# Side-chain chemistry at a nanobody interface with YgiN

## The target and its site

The target was the quinol monooxygenase YgiN from Saccharothrix, in a sequence that may represent one domain of the protein. The site considered here comprised helices, neighbouring strands and a few loop residues.

Target sequence: MSILVRVEVTVPEAQLDEFRELAEKLTTAIEDEPGTIRYRWFTGKDPSMFVLIEEFVDEDAALDHNRNCGALLEKIATVSTVTRNDVYGTLSDDIKRELESKQGKFTFAPLFD

The binder was a nanobody (VHH), with three variable loops, CDR1 to CDR3.

Starting sequence: QVQLQESGGGLVQAGGSLRLSCAASGTILSTTLTGWYRQAPGKERELVAGITSDGEITYADSVKSRFTISRDNAKNTVYLQMNSLKPEDTAVYYCAAFDSGLFWSRYWGQGTQVTVSS

Folding the sequences together gives this model.
């Protein structure tokens, strides 16, 4: 079952240009990730808030994304703050437990098989 | 379970110095982005200084040349040396560690108050 992830971040005004550059680099970098199905950035009414929608074929694909893009993910974290992270799908017990131990992280299991 | 514990905050006069420490357990700080953030009353939390797993350092413009971040890998501890402190540096300072292996996670400390008087 695929894993869908919604990442909500806030970005200080002074760092918006650098954030946009890094977000574009991430979007380009995932083209080398066969297990990454979707990687789309969204904005809304609040100009400092952005949402990333990620979809991975499975947990291993999600972990591969973190390994492949590790340096870019570290860099974008210096110009943004994750305010909420929602993870949808069937997660291993270890991953689910780790996520649920953190503030601002929420897991959602499928309602229907 | 990851825990980050800050220490070293307090009251200091303008022009003075403080050294903040952040000791970690449950994660190895040298393998991930670690840093200091601050939040003044009525303001958003902002990055002050960060150090990546490969040692790349970033500073906020407002603290460049006055603050120095460092990491002691043997003690699994990150430091913020704050010199030439100004009243504008008054804030709660938070230690954070990025967990790139788990869906854009960060771990936060509880914060330490820094107050700079005129």
């Amino acid at each position: 079952m695929s894993i869908l992830v919604r990442v909500e971040v806030t970005v200080p005004e002074a760092q918006l240009d650098e954030f946009r550059e890094l977000a574009e680099k991430l979007t380009t970098a995932i083209e080398d990730e066969p297990g990454t199905i979707r990687y789309r950035w969204f904005t809304g009414k609040d100009p400092s808030m952005f949402v990333l929608i990620e979809e991975f074929v499975d947990e291993d694909a999600a972990l591969d994304h973190n390994r492949n893009c590790g340096a870019l993910l570290e860099k974008i974290a210096t110009v943004s703050t994750v305010t909420r992270n929602d993870v949808y799908g069937t997660l291993s017990d270890d991953i689910k437990r780790e996520l649920e131990s953190k503030q601002g992280k929420f897991t959602f299991a499928p309602l229907f098989d | 379970q990851v825990q980050l514990q800050e220490s070293g905050g307090g009251l200091v006069q303008a022009g003075g110095s403080l050294r903040l420490s952040c000791a970690a357990s449950g994660t190895i700080l040298s393998t991930t982005l670690t840093g200091w953030y601050r939040q003044a009353p009525g303001k958003e939390r902002e990055l002050v200084a960060g150090i990546t797993s490969d040692g790349e350092i970033t500073y906020a413009d407002s603290v460049k040349s006055r603050f120095t971040i460092s990491r002691d890998n043997a003690k699994n501890t990150v430091y913020l040396q704050m010199n030439s402190l100004k009243p504008e540096d008054t804030a709660v300072y938070y230690c954070a560690a990025f967990d790139s292996g788990l869906f854009w996670s960060r771990y936060w400390g509880q914060g330490t108050q820094v107050t700079v008087s005129s």

Residues were numbered sequentially along each chain, without an antibody numbering scheme. Every structure and effect reported here came from computational prediction, and none was measured. Each variant was built on the running best and compared with it. At first this was the starting design, which had no reliably predicted position on the target.

## CDR3 and the neighbouring loops

With isoleucine in place of Trp104 in the binder's CDR3, predicted binding was weaker. The mutation exchanged a broad aromatic ring and its hydrogen-bonding NH for a smaller aliphatic group. Neither design was placed with confidence, so the loss could not be traced to a contact.

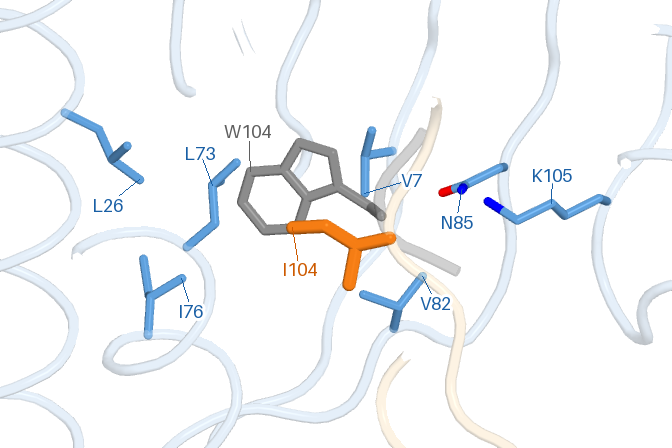
Isoleucine in place of binder Trp104, with target Val7, Leu73, Ile76 and Val82; in the close-ups the old side chain is gray, the new one orange and the target's residues blue. These views use one predicted model apiece and draw its polar contacts as dashes; a bond that most other predictions lack is treated as absent in the text.

Valine in place of Leu102, also in CDR3, left predicted binding about the same. The side chain became shorter but stayed hydrophobic, and the binding geometry remained unresolved.

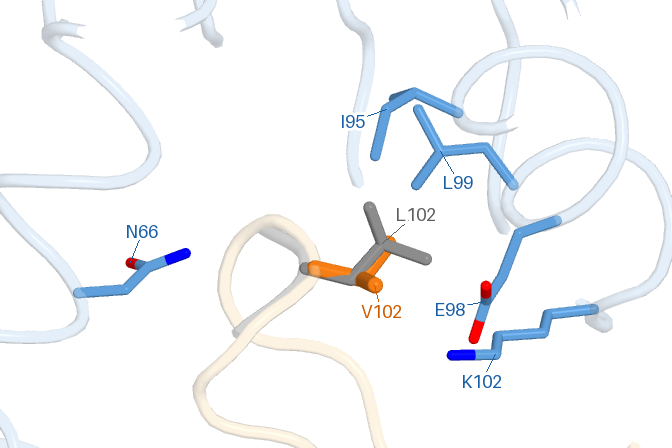
Valine in place of binder Leu102, with target Asn66, Ile95, Glu98 and Leu99.

A variant with tyrosine in place of Ser100 and arginine in place of Tyr107 was disfavored by the calculation. It added bulk at one CDR3 position and positive charge at another. The two effects could not be separated, and no dependable model was available to explain them.

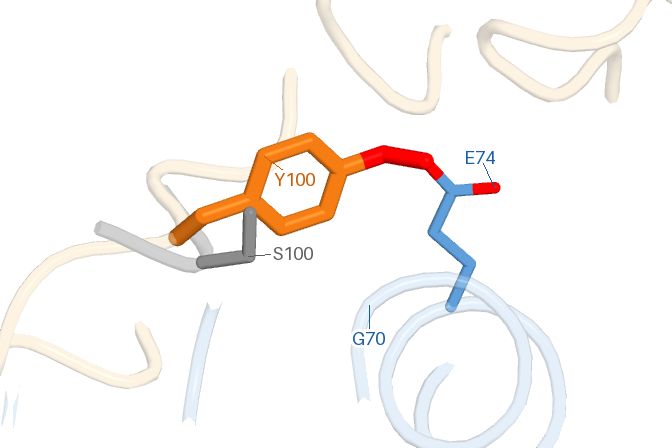
Tyrosine in place of binder Ser100, with target Gly70 and Glu74.

Tryptophan in place of Leu33 in CDR1, together with lysine in place of Ser53 in CDR2, was predicted to bind worse. Both side chains grew, but with the nanobody's placement still uncertain, crowding was only a possible explanation.

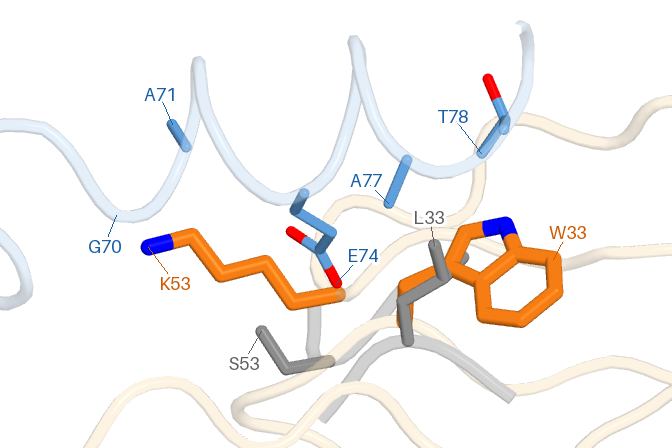
Tryptophan in place of binder Leu33 and lysine in place of Ser53, with target Ala71, Glu74 and Thr78.

Serine in place of Gly101 in CDR3 made little difference to the prediction. It added a hydroxyl and reduced the backbone's freedom, without yielding a well-defined complex.

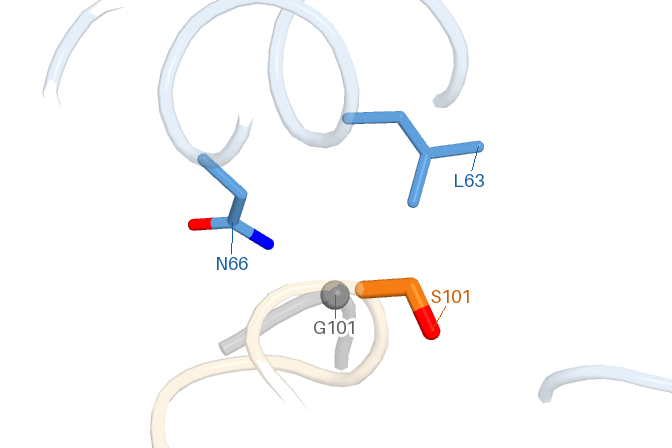
Serine in place of binder Gly101, with target Leu63 and Asn66.

Tyrosine in place of Gly101 was likewise about neutral in the calculation. The position appeared indifferent to size, although this was weak evidence without a settled interface. The starting design remained the running best.

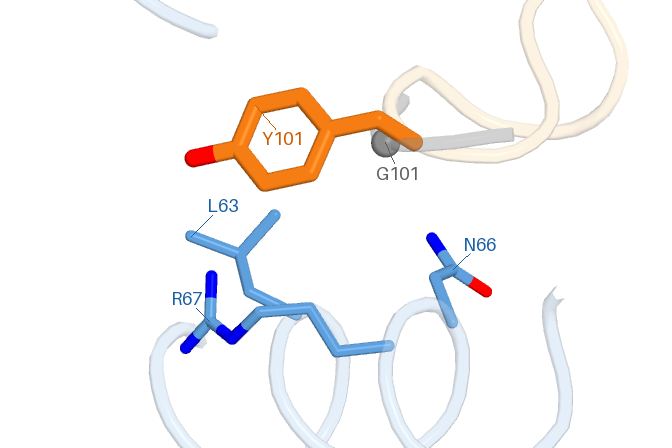
Tyrosine in place of binder Gly101, with target Leu63, Asn66 and Arg67.

## The helical face

With methionine in place of Leu33 in CDR1 and phenylalanine in place of Thr52 in CDR2, predicted binding was far stronger. The nanobody now adopted a credible position against a target helix. Its Met33 lay against target Glu74 and made a backbone hydrogen bond to it, while its Phe52 rested on target Glu74, Lys75 and Thr78.

Glutamate and lysine carry their charges at the ends of hydrocarbon stems, which can offer an aromatic ring a nonpolar surface. Such packing may have helped to seat the binder, but neither mutation was tested alone. Both were carried forward in the new running best.

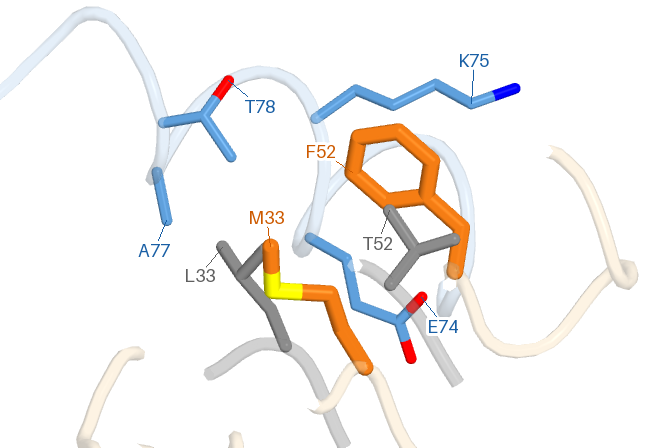
Methionine in place of binder Leu33 and phenylalanine in place of Thr52, with target Glu74, Lys75, Ala77 and Thr78.

Arginine in place of Ser53 in CDR2, combined with glutamate in place of Arg106 in CDR3, was predicted to destabilize the complex greatly. Ser53 had hydrogen-bonded to target Glu74 through both side chain and backbone. Arg53 kept the backbone bond and formed a salt bridge there, but neighbouring binder Asp54 lost its packing on target Ala71 and its salt bridge to target Lys75.

Binder Arg106 had lain against target Ala77 and bonded to its backbone, whereas Glu106 only grazed target Lys102. Either mutation could have been responsible, and a new backbone bond between binder Trp104 and target Lys105 did not compensate.

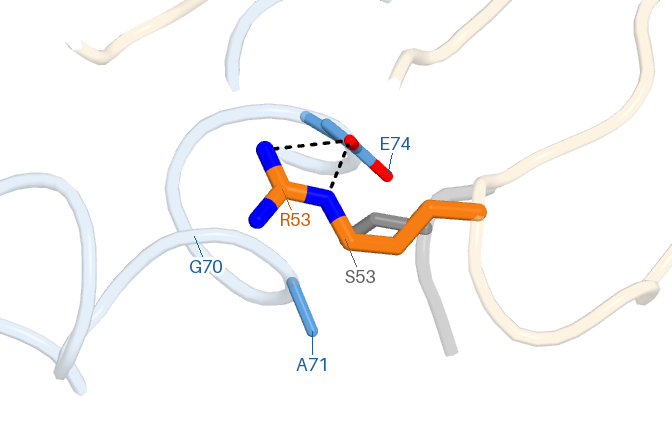
Arginine in place of binder Ser53, with target Gly70, Ala71 and Glu74.

Histidine in place of Gly101 left predicted binding essentially unchanged. The glycine had only brushed target Leu63 and Asn66, while the histidine reached target Glu98 with a hydrogen bond. That bond may have been worth little more than the bonds to water it replaced. The glycine was retained.

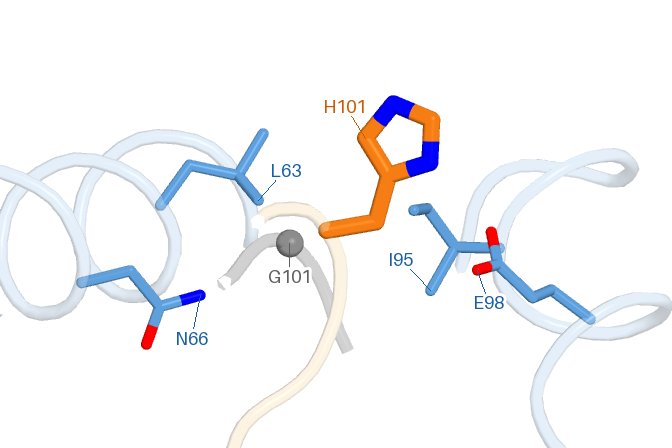
Histidine in place of binder Gly101, with target Leu63, Asn66, Ile95 and Glu98.

## The base of CDR3

Histidine in place of Tyr107 was favored by the calculation and was carried into the running best. The tyrosine had hydrogen-bonded to target Glu98, whereas the histidine made only glancing contact with target Lys102, so the local contacts did not explain the gain.

Elsewhere, binder Thr34 came to rest on target Glu74, binder Ser53 bonded to the backbone of target Ala71, and binder Leu102 made a backbone bond to target Asn66. Binder Met33 lost its contacts with target Glu74, and Leu102 left target Ile95. The smaller ring may have allowed the loops to settle more favorably.

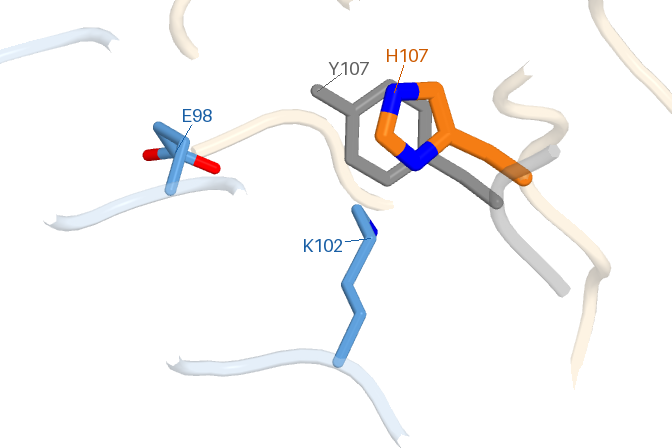
Histidine in place of binder Tyr107, with target Glu98 and Lys102.

With glutamine in place of Arg106, predicted binding was much weaker. The arginine's packing and hydrogen bond at target Ala77 gave way to similar contacts between the glutamine and target Val82, and the nanobody shifted. Binder Tyr37 and Phe98 picked up target Ala77 and Met33 returned to target Glu74, but Thr34 left that glutamate, and both Ser53 and Asp54 lost contacts with target Ala71. Arginine's length and charge probably helped to hold the binder in register, since it can donate hydrogen bonds to backbone carbonyls left exposed near a helix end.

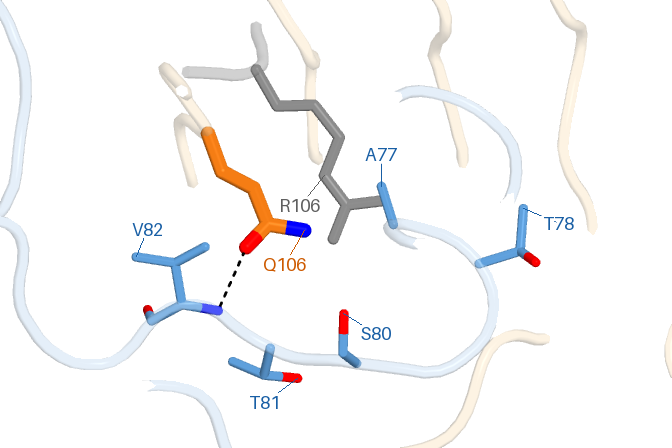
Glutamine in place of binder Arg106, with target Ala77, Thr78, Ser80 and Val82.

Glutamine in place of Arg106 together with tyrosine in place of His107 was also predicted to bind worse, though by less. Gln106 again abandoned target Ala77, bonding to the backbone of target Ser80 and Val82 and lying against Thr81 and Val82. Tyr107 packed and hydrogen-bonded with target Lys102, which the histidine had hardly reached. The same contacts of binder Thr34, Ser53 and Asp54 were lost. Tyrosine thus seemed to soften the cost of glutamine, suggesting that the preference at position 107 depended on its neighbour. Arg106 and His107 stayed.

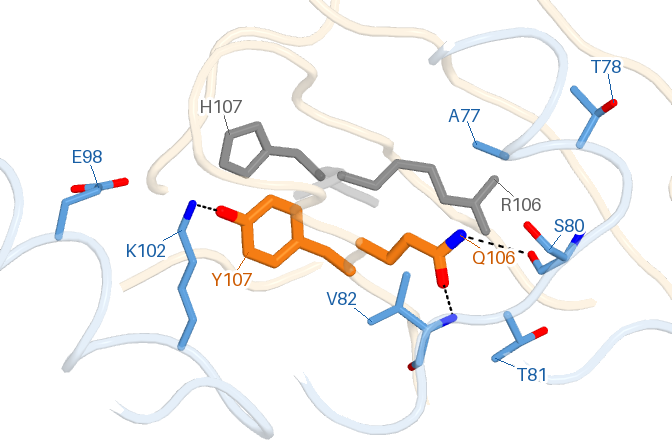
Glutamine in place of binder Arg106 and tyrosine in place of His107, with target Ala77, Ser80, Val82 and Lys102.

## CDR1 and CDR2 around target Glu74

Valine in place of Thr34 in CDR1, paired with serine in place of Gly101 in CDR3, was disfavored by the calculation. The threonine had packed against target Glu74, but the valine found no persistent partner, and binder Met33 took up that glutamate. Ser101, like glycine, only skimmed the target. Hydrogen bonds disappeared from binder Ser53 to target Ala71, binder Leu102 to target Asn66, and binder Trp104 to target Glu54. The earlier tolerance at position 101 made valine the likelier cause, although this variant did not isolate it.

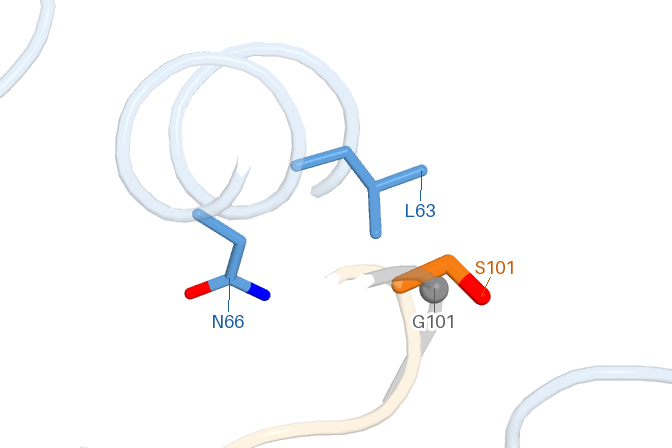
Serine in place of binder Gly101, with target Leu63 and Asn66.

Isoleucine in place of Thr34, made alone, was predicted to destabilize the complex. It too failed to keep the threonine's contact with target Glu74, which again passed to binder Met33. The bonds from binder Ser53 to target Ala71 and from Leu102 to target Asn66 were lost, as was the packing of binder Phe103 on target Ile3. Valine and isoleucine share threonine's branched shape but lack its hydroxyl, so a small polar group probably suited this position beside a carboxylate.

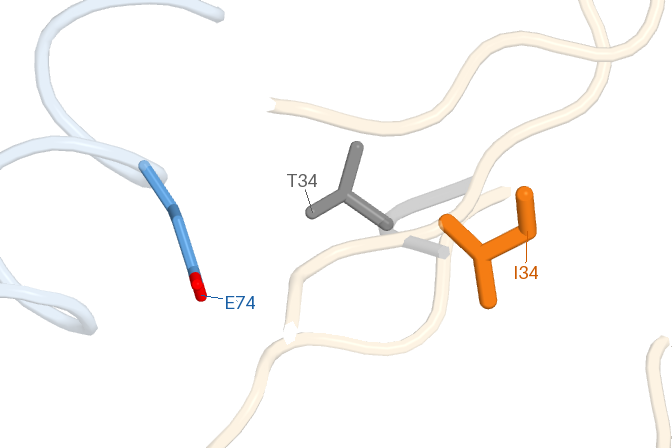
Isoleucine in place of binder Thr34, with target Glu74.

Predicted binding was far weaker with alanine in place of Ser53. The serine had made hydrogen bonds to target Glu74 and to the backbone of target Ala71, whereas alanine scarcely met the glutamate. Binder Thr34, Glu56 and Leu102 also lost contacts, and binder Asp99 came close to the like charge of target Glu98. Because only a hydroxyl had been removed, this was the clearest evidence that its bonds anchored CDR2.

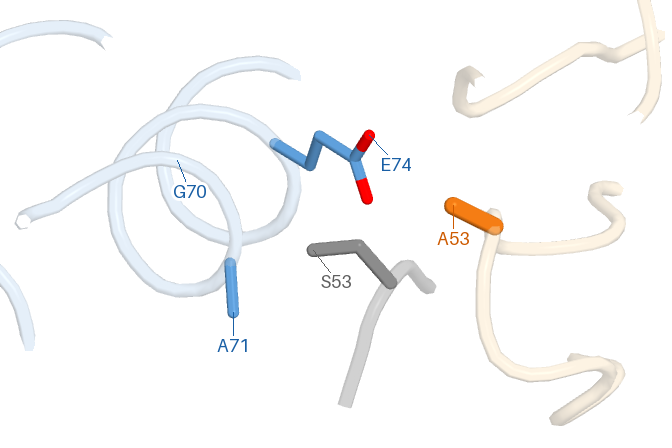
Alanine in place of binder Ser53, with target Gly70, Ala71 and Glu74.

A variant with proline in place of Ser53 and arginine in place of Gly101 was strongly disfavored by the calculation. Proline has neither a hydroxyl nor a backbone NH, and it merely packed on target Glu74, with none of the serine's hydrogen bonds. Binder Asp54 lost its hold on target Ala71 and Lys75. Arg101 reached further than glycine, forming a salt bridge with target Asp94 and lying against target Ile95, and binder Thr32 and Met33 bonded to target Glu74, but these gains were insufficient. The alanine result pointed toward position 53 as the likely cause.

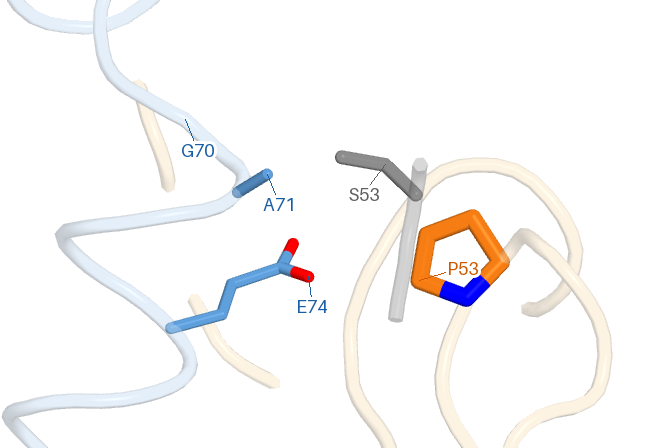
Proline in place of binder Ser53, with target Gly70, Ala71 and Glu74.

Phenylalanine in place of Thr32 in CDR1, with aspartate in place of Ser53, was predicted to bind far worse. Thr32 had only lightly touched target Glu74, while Ser53 had bonded to it, and the variant could no longer be positioned reliably. Repulsion between the aspartate and that glutamate was plausible, but the bulky phenylalanine may also have contributed.

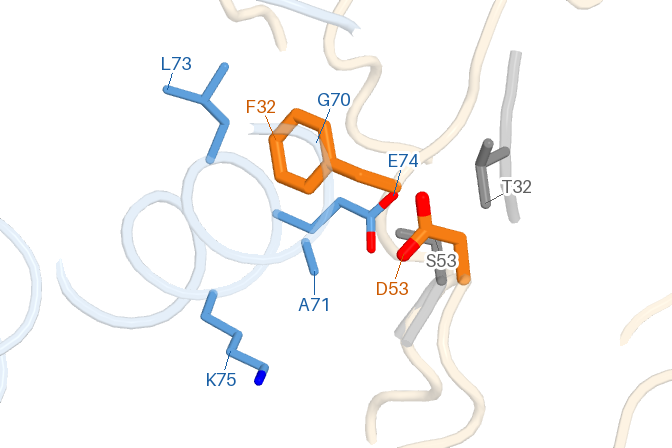
Aspartate in place of binder Ser53 and phenylalanine in place of Thr32, laid onto the running best's pose, with target Ala71, Leu73, Glu74 and Lys75.

## The interface as a whole

The best design overall carried methionine in place of Leu33, phenylalanine in place of Thr52 and histidine in place of Tyr107. Its predicted binding was far stronger than that of the starting design, and its interface was modelled with moderate confidence.

Final sequence: QVQLQESGGGLVQAGGSLRLSCAASGTILSTTMTGWYRQAPGKERELVAGIFSDGEITYADSVKSRFTISRDNAKNTVYLQMNSLKPEDTAVYYCAAFDSGLFWSRHWGQGTQVTVSS

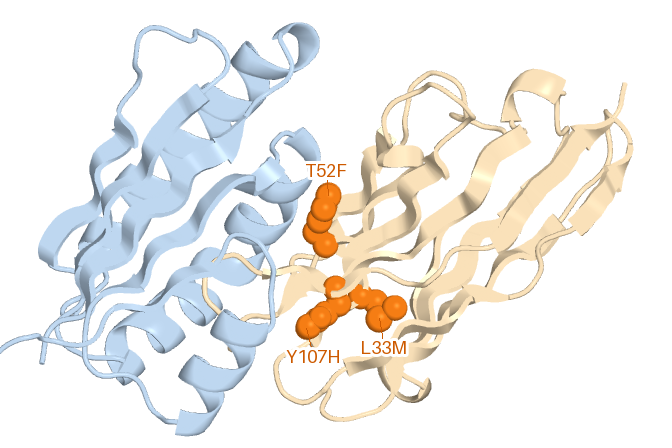
The whole final complex, with the target pale blue, the binder pale orange and the side chains that differ from the start as orange spheres.

On the target helix, the predictions favored small hydroxyl-bearing residues beside broad hydrophobic packing. Binder Ser53 bonded to target Ala71 and Glu74, with binder Thr34 against the same glutamate. Binder Phe52 covered target Glu74, Lys75 and Thr78, while binder Asp54 and Glu56, neither of them mutated, paired with target Lys75.

In CDR3, two aromatic residues made the most extensive contacts. Binder Phe103, which was never varied, lay among target Ile3, Val5, Ala62, Val87, Leu91, Ile95 and Leu99. Binder Trp104 packed against target Val7, Trp41, Leu52, Leu73, Ile76 and Val82 and hydrogen-bonded to target Glu54, which might account for its earlier advantage over isoleucine. The calculation also favored arginine at binder position 106, against target Ala77, and histidine over tyrosine beside it. Position 101 tolerated each single mutation tried.

The predictions argued against replacing the binder's Ser53, making position 34 purely aliphatic, shrinking Trp104 or giving up Arg106. They favored keeping CDR2 seated on the helix around target Glu74 over adding isolated hydrogen bonds or salt bridges elsewhere.